Biochemist: Which surface of the target, a DUF2087 domain-containing protein, does this minibinder cover?

Target sequence: MSDISEKFWDASIEELKKGYVFEEETETYICLACGESFRKGVIYQEQQVLYESEKFVQVHIQNEHISMFDYLLHLDKKYTGLTDLQKKMVQFFYMGYSDKEIVKELDGGSTSTIRNHRFTLREKMKQARVFLALMELSEEKENVPSKFVPIHRTATMVDDRYNITEEENDEILKMHFTEGLDGPLAKFPKKQKRKLIILRHLIKKFNRNKKYTEKEVNEILKGVYSDFVTLRRYLIEYGFLDRTDDGSQYWVKL

Starting binder: GDDFDSSSYEDFDEFQDAWRRNQKRLFKAYLKNPKKFRRVLKRRFGVDFGDDFDDKSLAGFSEVFRELFKALFKEFLQGEPAEKIFEDFFKELQ

Backbone model:
Amino acid sequence: MSDISEKFWDASIEELKKGYVFEEETETYICLACGESFRKGVIYQEQQVLYESEKFVQVHIQNEHISMFDYLLHLDKKYTGLTDLQKKMVQFFYMGYSDKEIVKELDGGSTSTIRNHRFTLREKMKQARVFLALMELSEEKENVPSKFVPIHRTATMVDDRYNITEEENDEILKMHFTEGLDGPLAKFPKKQKRKLIILRHLIKKFNRNKKYTEKEVNEILKGVYSDFVTLRRYLIEYGFLDRTDDGSQYWVKL
Amino acid sequence: GDDFDSSSYEDFDEFQDAWRRNQKRLFKAYLKNPKKFRRVLKRRFGVDFGDDFDDKSLAGFSEVFRELFKALFKEFLQGEPAEKIFEDFFKELQ
Repeated sequence: MSDISEKFWDASIEELKKGYVFEEETETYICLACGESFRKGVIYQEQQVLYESEKFVQVHIQNEHISMFDYLLHLDKKYTGLTDLQKKMVQFFYMGYSDKEIVKELDGGSTSTIRNHRFTLREKMKQARVFLALMELSEEKENVPSKFVPIHRTATMVDDRYNITEEENDEILKMHFTEGLDGPLAKFPKKQKRKLIILRHLIKKFNRNKKYTEKEVNEILKGVYSDFVTLRRYLIEYGFLDRTDDGSQYWVKL
Repeated sequence: GDDFDSSSYEDFDEFQDAWRRNQKRLFKAYLKNPKKFRRVLKRRFGVDFGDDFDDKSLAGFSEVFRELFKALFKEFLQGEPAEKIFEDFFKELQ
């Protein structure tokens, strides 16, 4: 099962602008902003209006995200490559402002400055197109799989955890699972980033569609590490597992 | 069930088109006086963002406009013409 970040990065530009993809295997429309899914053939209702599923994902995007333009503009600079000023410029362009109107809103400058911003952003777009073409041509020769760890976090959020490369992830896992990735954990690390990598790997042992008793969770974790109680608590603390207050049920937190 | 009016999501498309035609004007009004914009939302629709709301941030703008769309679309579904809905809203912002 792919997570939403993988679908987001694999989406075409047209799909990103539209904000959703159709997954043939499940016959499901999936929002690229949040991962909400809407099954083909199901009728959805909001504000007493009935919608077919493809229309409803559009309604969902409007209601929860305003637009994909707004969602993409909110992404961190490390994903957009845009400074705050450049984001403002792109927003003014999207809203249809003239150069004179933008100068008035910014209370200064000249229309030539706004034209320079347009030129710079347009050059950025041209460069991105060339770079994309180069990378796609290179990957066609070498069938290279995706190397990015997800940007969406459905569990507890820490910015550093989003920047874990696939190479770094694999290196830490090999270091701590000396008898293979499916074997026991040799030592639980002290550093938070390493804890996250290990816990993120361990949650894969759990079925996302199953509710577990504490004993069932313990049995799974006993095979991994002798102090499985501590491991279980970390899975909750870092937001990979969730549970009822009385501990009668555990499930994978998305 | 099957008892639905397909003209209902033509209503969403129609209102979304009207919203797009008014987006620039709404955006200008928000930038001019975000606090007044939010006060009109509270008075007209009961939407309250609180006194500590960051109306200068991109997230604040997005939250306000998300709630505005929902509120105006609800009026549209009750039979008000879209053009009248936006005209009335802008009059309150003056």

Structural biologist: Its first and third helices span the target from the strands around Leu50, across the helix bearing Gln62, to a patch around Met95 and Tyr97. All structures and binding effects here are computed predictions, not measurements. Each round is compared with the parent sequence, the best binder so far.

Biochemist: Round one gives the binder aspartate in place of Phe4, methionine in place of Gln16 and arginine in place of Lys70. What happens?

Structural biologist: The originals touch target Ile43 and Leu50, Gln62, and Asn63, respectively. Predicted binding is weaker. Arg70 gains a salt bridge to target Glu64, but Asp4 makes no lasting contact and Met16 loses a hydrogen bond. Uncovering the hydrophobic Ile43 and Leu50 may outweigh the gain.

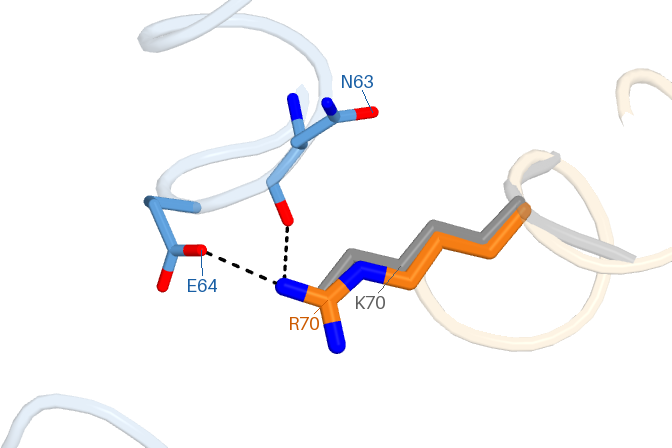
Arginine (orange) in place of Lys70 (gray, overlaid), with target Asn63 and Glu64 (blue). Each close-up shows one of several predicted models, with close polar atoms joined by dashes; the discussion ignores those that don't recur across predictions.

Biochemist: What about asparagine in place of Phe4, methionine in place of both Gln16 and Lys24, and alanine in place of Leu31?

Structural biologist: Besides those Phe4 and Gln16 contacts, Lys24 meets target Gly96, Tyr97 and Glu101, and Leu31 meets Phe92. Predicted binding is far weaker. No reliable placement emerges, perhaps because both ends of the interface lose support.

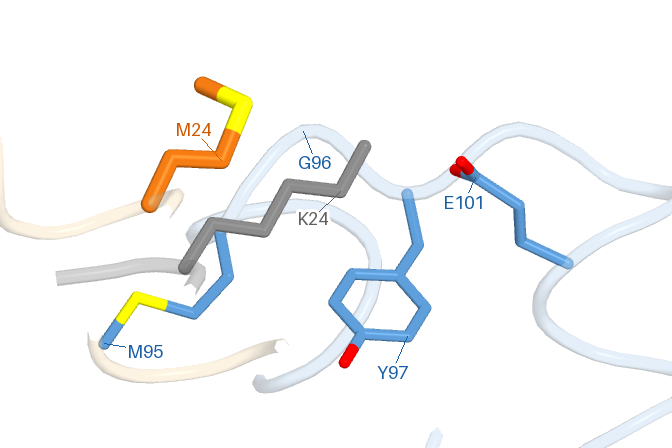
Methionine in place of Lys24, with target Gly96, Tyr97 and Glu101.

Biochemist: And histidine in place of Phe12, methionine in place of Leu58, glycine in place of Lys74 and arginine in place of Leu77?

Structural biologist: On the target, Phe12 covers Val59 and Gln62, Leu58 meets Leu73 and His74, Lys74 grazes Gln47, and Leu77 touches Val49. Modelled binding becomes much weaker. The arrangement is uncertain; lost hydrophobic contact and a helix-loosening glycine are plausible causes.

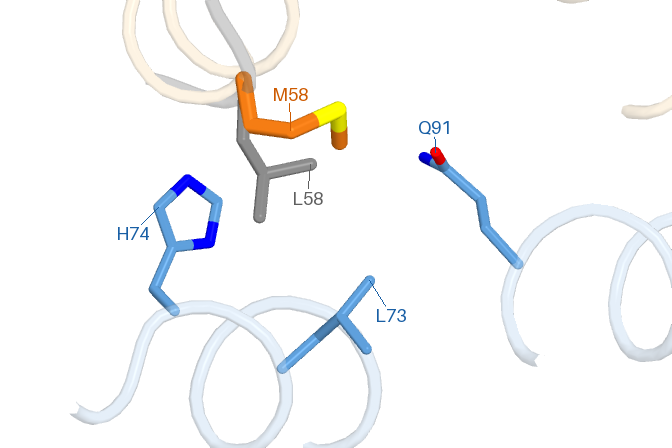
Methionine in place of Leu58, overlaid on the earlier pose, with target Leu73 and His74.

Biochemist: Glutamate in place of both Asp13 and Phe73, proline in place of Phe65 and arginine in place of Leu77?

Structural biologist: Asp13 pairs with target Lys55, Leu77 touches Val49, and the phenylalanines skim Gln47, Tyr51 and Ile66. Again, predicted binding is far weaker, with no dependable complex. Proline and new charges could disturb the binder's third helix.

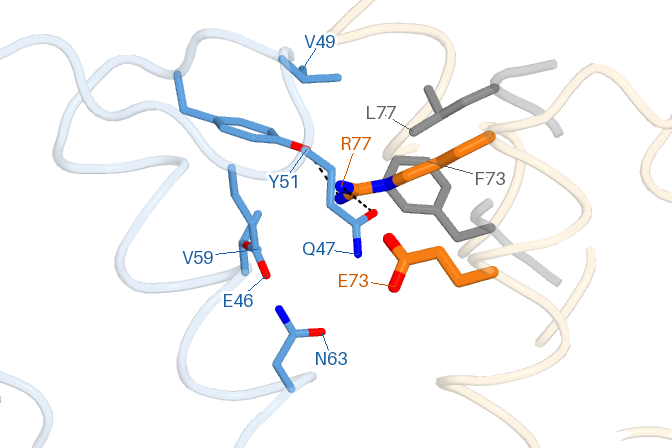
Arginine in place of Leu77 and glutamate in place of Phe73, with target Gln47, Val49 and Tyr51.

Biochemist: How about aspartate in place of Phe4, phenylalanine in place of Asp5, proline in place of Phe61 and isoleucine in place of Phe69?

Structural biologist: Phe4 covers target Ile43 and Leu50, Asp5 lacks a steady partner, Phe61 brushes Asp70, Gln91 and Met95, and Phe69 meets Gln62. Predicted binding is stronger, and this becomes the parent sequence. Phe5 takes over the patch Phe4 vacates, while Ile69 also reaches target Ile66. Keeping that patch covered while broadening central packing may help, though no substitution is tested alone.

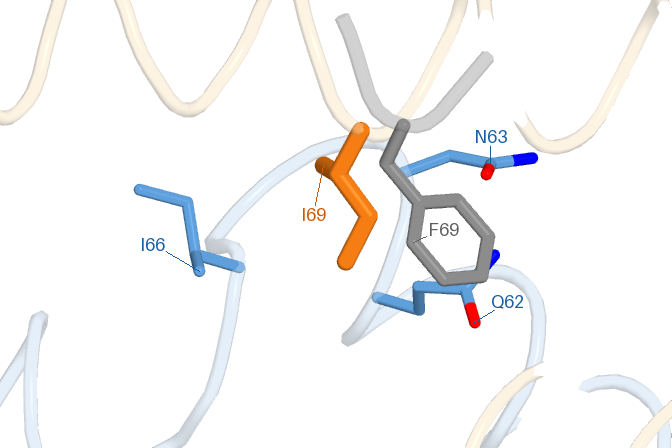
Isoleucine in place of Phe69, with target Gln62, Asn63 and Ile66.

Biochemist: What about leucine in place of Phe5, asparagine in place of Tyr9 and glutamine in place of Pro61?

Structural biologist: Phe5 covers target Ile43 and Leu50, Tyr9 meets Glu52 and Lys55, and Pro61 has no stable contact. The prediction is stronger binding, so these substitutions join the parent sequence. Leu5 adds target Tyr51, Asn9 retains Lys55, and binder Arg66 gains a salt bridge to Glu64. Leucine may fit the strand surface better, and glutamine probably suits a helix better than proline.

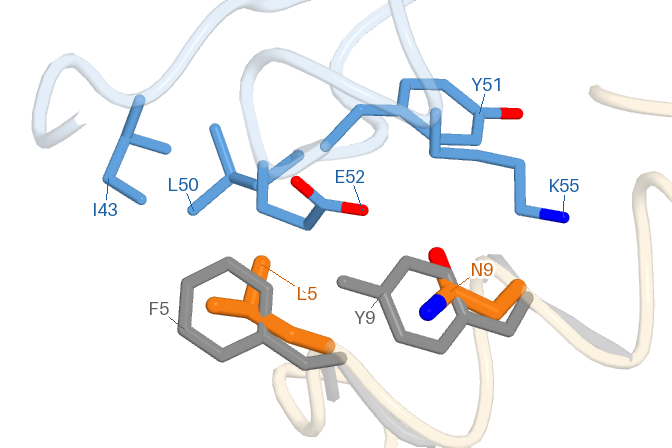
Leucine in place of Phe5 and asparagine in place of Tyr9, with target Ile43, Leu50, Tyr51 and Lys55.

Biochemist: Proline in place of Leu31, tyrosine in place of Phe73, and phenylalanine in place of both Lys74 and Leu77?

Structural biologist: Leu31 skims the target around Phe92, Phe73 rests on Val59 and Gln62, and the others cover Glu46, Gln47 and Val49. Binding is predicted to be far weaker. Placement is unresolved; helix disruption or aromatic crowding might be responsible.

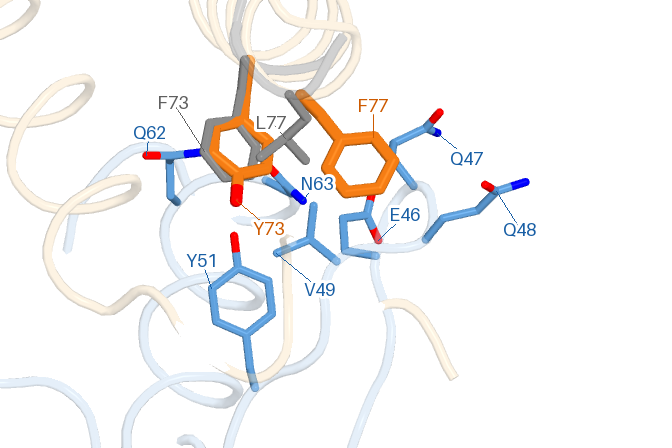
Tyrosine in place of Phe73 and phenylalanine in place of Leu77, overlaid on the earlier pose, with target Gln47, Val49 and Gln62.

Biochemist: And glutamine in place of Ser8, alanine in place of Phe27 and tryptophan in place of Phe65?

Structural biologist: Ser8 hydrogen-bonds to target Leu50's backbone, Phe27 lies against Gln91, Phe92, Met95 and Tyr97, and Phe65 grazes Ile66. Much weaker binding is predicted. Gln8 keeps the hydrogen bond, but Ala27 loses Gln91 and Phe92, suggesting that a methyl group underfills this patch.

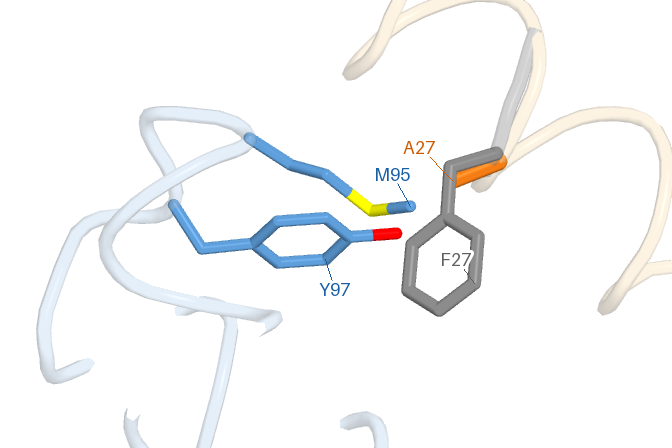
Alanine in place of Phe27, old binder overlaid, with target Met95 and Tyr97.

Biochemist: Aspartate in place of Ser8, isoleucine in place of Phe15, phenylalanine in place of Leu31 and arginine in place of Lys74?

Structural biologist: Their target partners include Leu50, Gln62, Phe92 (lightly) and Gln47, respectively. Computed binding is far weaker. Asp8 keeps the backbone bond, but target Gln62 loses packing from binder positions 15 and 73 and its hydrogen bond with Gln16. A loosened centre may explain the result.

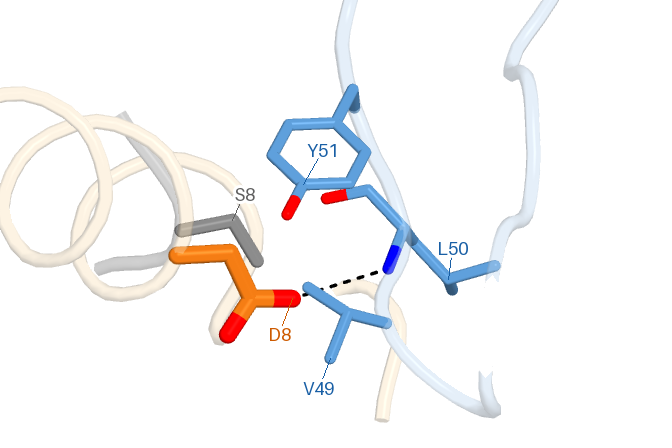
Aspartate in place of Ser8, with target Val49, Leu50 and Tyr51.

Biochemist: What of asparagine in place of Lys24, tyrosine in place of Phe27, valine in place of Lys28 and histidine in place of Ser62?

Structural biologist: Both lysines pair with target Glu101, Phe27 fills the Met95 patch, and Ser62 meets Asp70 and His74. This round gives much weaker predicted binding. Tyr27 hydrogen-bonds to target Asp70 but leaves Phe92 and Tyr97, and both salt bridges vanish, probably costing more than the new contacts repay.

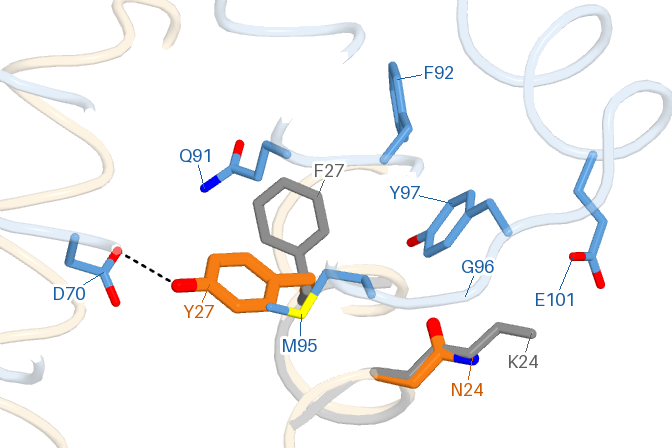
Tyrosine in place of Phe27 and asparagine in place of Lys24, with target Asp70, Met95, Tyr97 and Glu101.

Biochemist: Glutamate in place of Ala59, asparagine in place of Ile69 and arginine in place of Phe73?

Structural biologist: Ala59 brushes target His74, Ile69 touches Gln62, and Phe73 covers Val59 and Gln62. Predicted binding comes out weaker. Asn69 hydrogen-bonds to target Gln62, and Arg73 engages Glu46 and Tyr51. Polar groups must shed water to pair, so these bonds may not repay the lost hydrophobic packing.

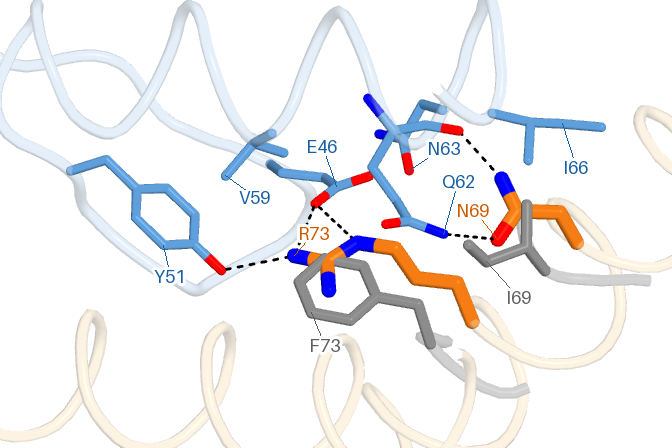
Arginine in place of Phe73 and asparagine in place of Ile69, with target Glu46, Tyr51 and Gln62.

Biochemist: And phenylalanine in place of Leu5, alanine in place of Gln16, and methionine in place of both Phe27 and Leu31?

Structural biologist: Leu5 covers target Ile43, Leu50 and Tyr51, Gln16 bonds to Gln62, and Phe27 fills the patch that Leu31 borders. Modelled binding is far weaker. Met31 reaches target Phe92, but Met27 retains only Tyr97, Phe5 misses Tyr51, and Ala16 loses the hydrogen bond. These losses probably accumulate.

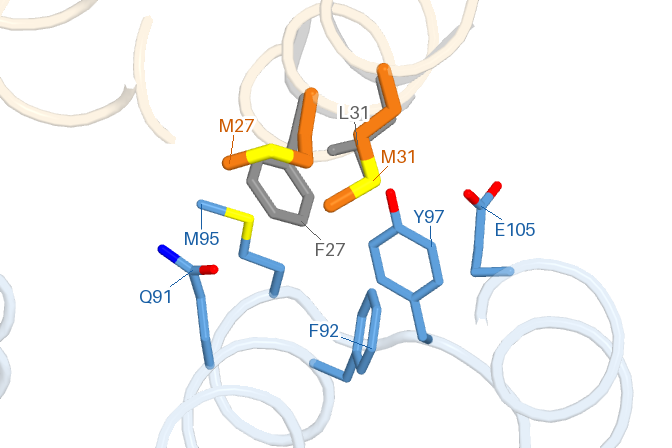
Methionine in place of Phe27 and Leu31, with target Phe92, Met95 and Tyr97.

Biochemist: Serine in place of Phe12, phenylalanine in place of Gln23, valine in place of Lys24 and isoleucine in place of Ser62?

Structural biologist: Phe12 spans target Lys55, Gln58, Val59 and Gln62; the others' partners include Met95, Glu101 and Asp70, respectively. Expect far weaker binding. No trustworthy arrangement appears, possibly because aromatic packing and polar anchors disappear together.

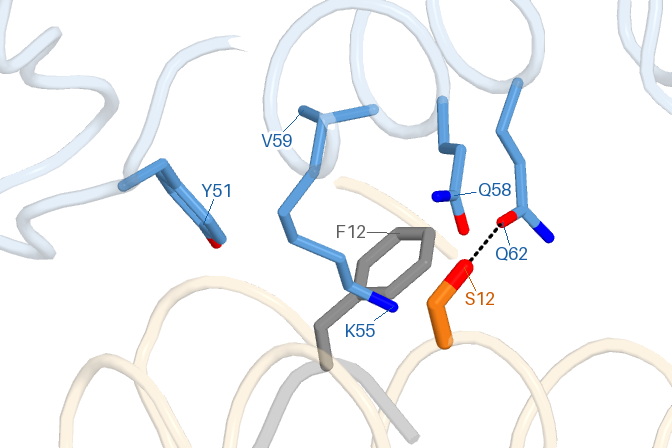
Serine in place of Phe12, with target Lys55, Gln58, Val59 and Gln62.

Biochemist: How about tryptophan in place of Asn9, leucine in place of both Phe27 and Ser62, and glutamine in place of Leu58?

Structural biologist: On the target, Asn9 touches Lys55, Phe27 the Met95 patch, Ser62 Asp70, and Leu58 His74 and Lys87. Predicted binding turns much weaker. With the binder's position uncertain, contacts cannot say why.

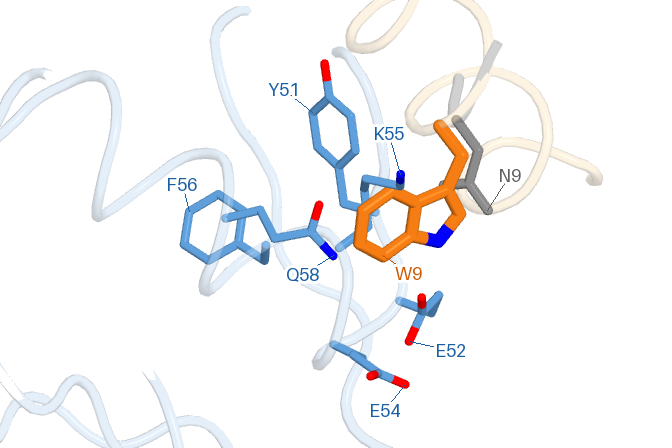
Tryptophan in place of Asn9, overlaid on the earlier pose, with target Glu52 and Lys55.

Biochemist: Isoleucine in place of both Leu5 and Lys24, and methionine in place of Arg66?

Structural biologist: Leu5 covers the target's Leu50 patch, while Lys24 and Arg66 pair with target Glu101 and Glu64. The computed result is far weaker binding, without a convincing placement. Removing positive charges opposite those glutamates may contribute.

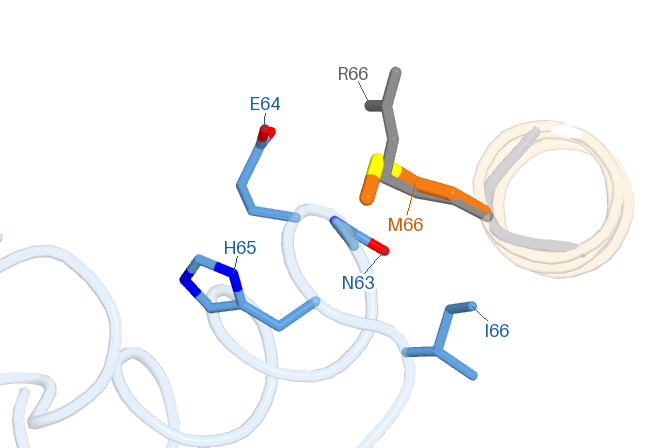
Methionine in place of Arg66, overlaid on the earlier pose, with target Glu64 and Ile66.

Biochemist: And valine in place of Leu5, aspartate in place of Ser62 and methionine in place of Phe73?

Structural biologist: Leu5 covers that same patch, Ser62 bonds to target Asp70, and Phe73 meets Val59 and Gln62. Predicted binding is much weaker. Val5 loses target Leu50 and Tyr51, Met73 makes only glancing contact, and Asp62 loses the bond to Asp70. Shorter reach and charge repulsion could both matter.

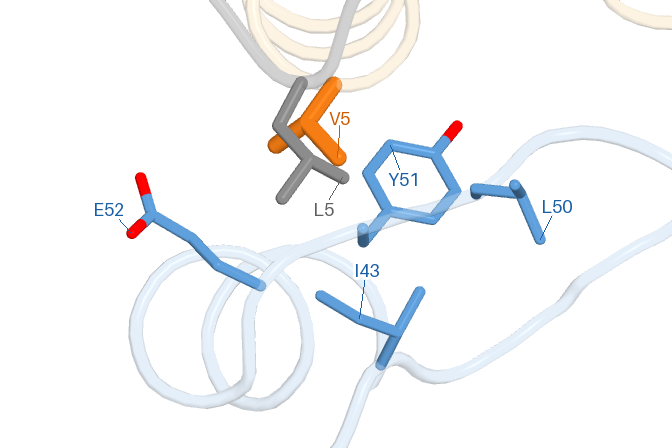
Valine in place of Leu5, with target Ile43, Leu50, Tyr51 and Glu52.

Biochemist: Which design is best overall?

Structural biologist: The one from round six, with a confidently modelled interface and far stronger predicted binding than the start. It carries Asp4, Leu5, Asn9, Gln61 and Ile69.

Final binder: GDDDLSSSNEDFDEFQDAWRRNQKRLFKAYLKNPKKFRRVLKRRFGVDFGDDFDDKSLAGQSEVFRELIKALFKEFLQGEPAEKIFEDFFKELQ

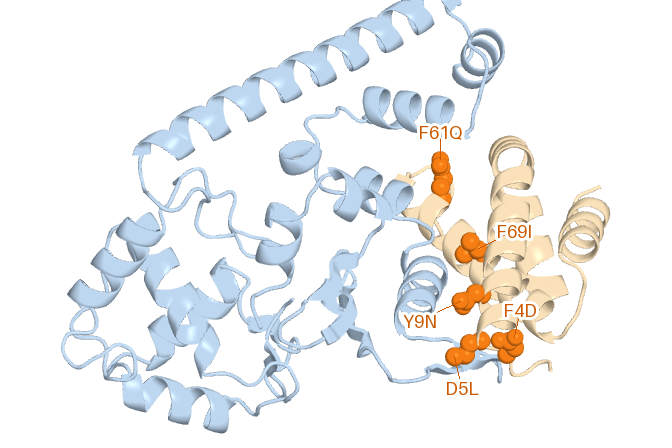
The final complex, target pale blue and binder pale orange, with side chains differing from the start as orange spheres.

Biochemist: So what does this target want?

Structural biologist: Substitutions come in groups, so individual preferences are inferences. The predictions favor leucines at binder positions 5 and 77 against the target's strands; binder Phe12, Phe15, Ile69 and Phe73 around target Gln62; and Phe27 on the target's Met95 patch. They also favor hydrogen bonds from binder Ser8, Gln16 and Ser62, and positive side chains at 24, 28 and 66 facing target Glu101 and Glu64. They argue against uncovering hydrophobic patches, shrinking the aromatic anchors, trading central packing for polar bonds, neutralizing those positive charges, or putting bulk or negative charge opposite target Asp70.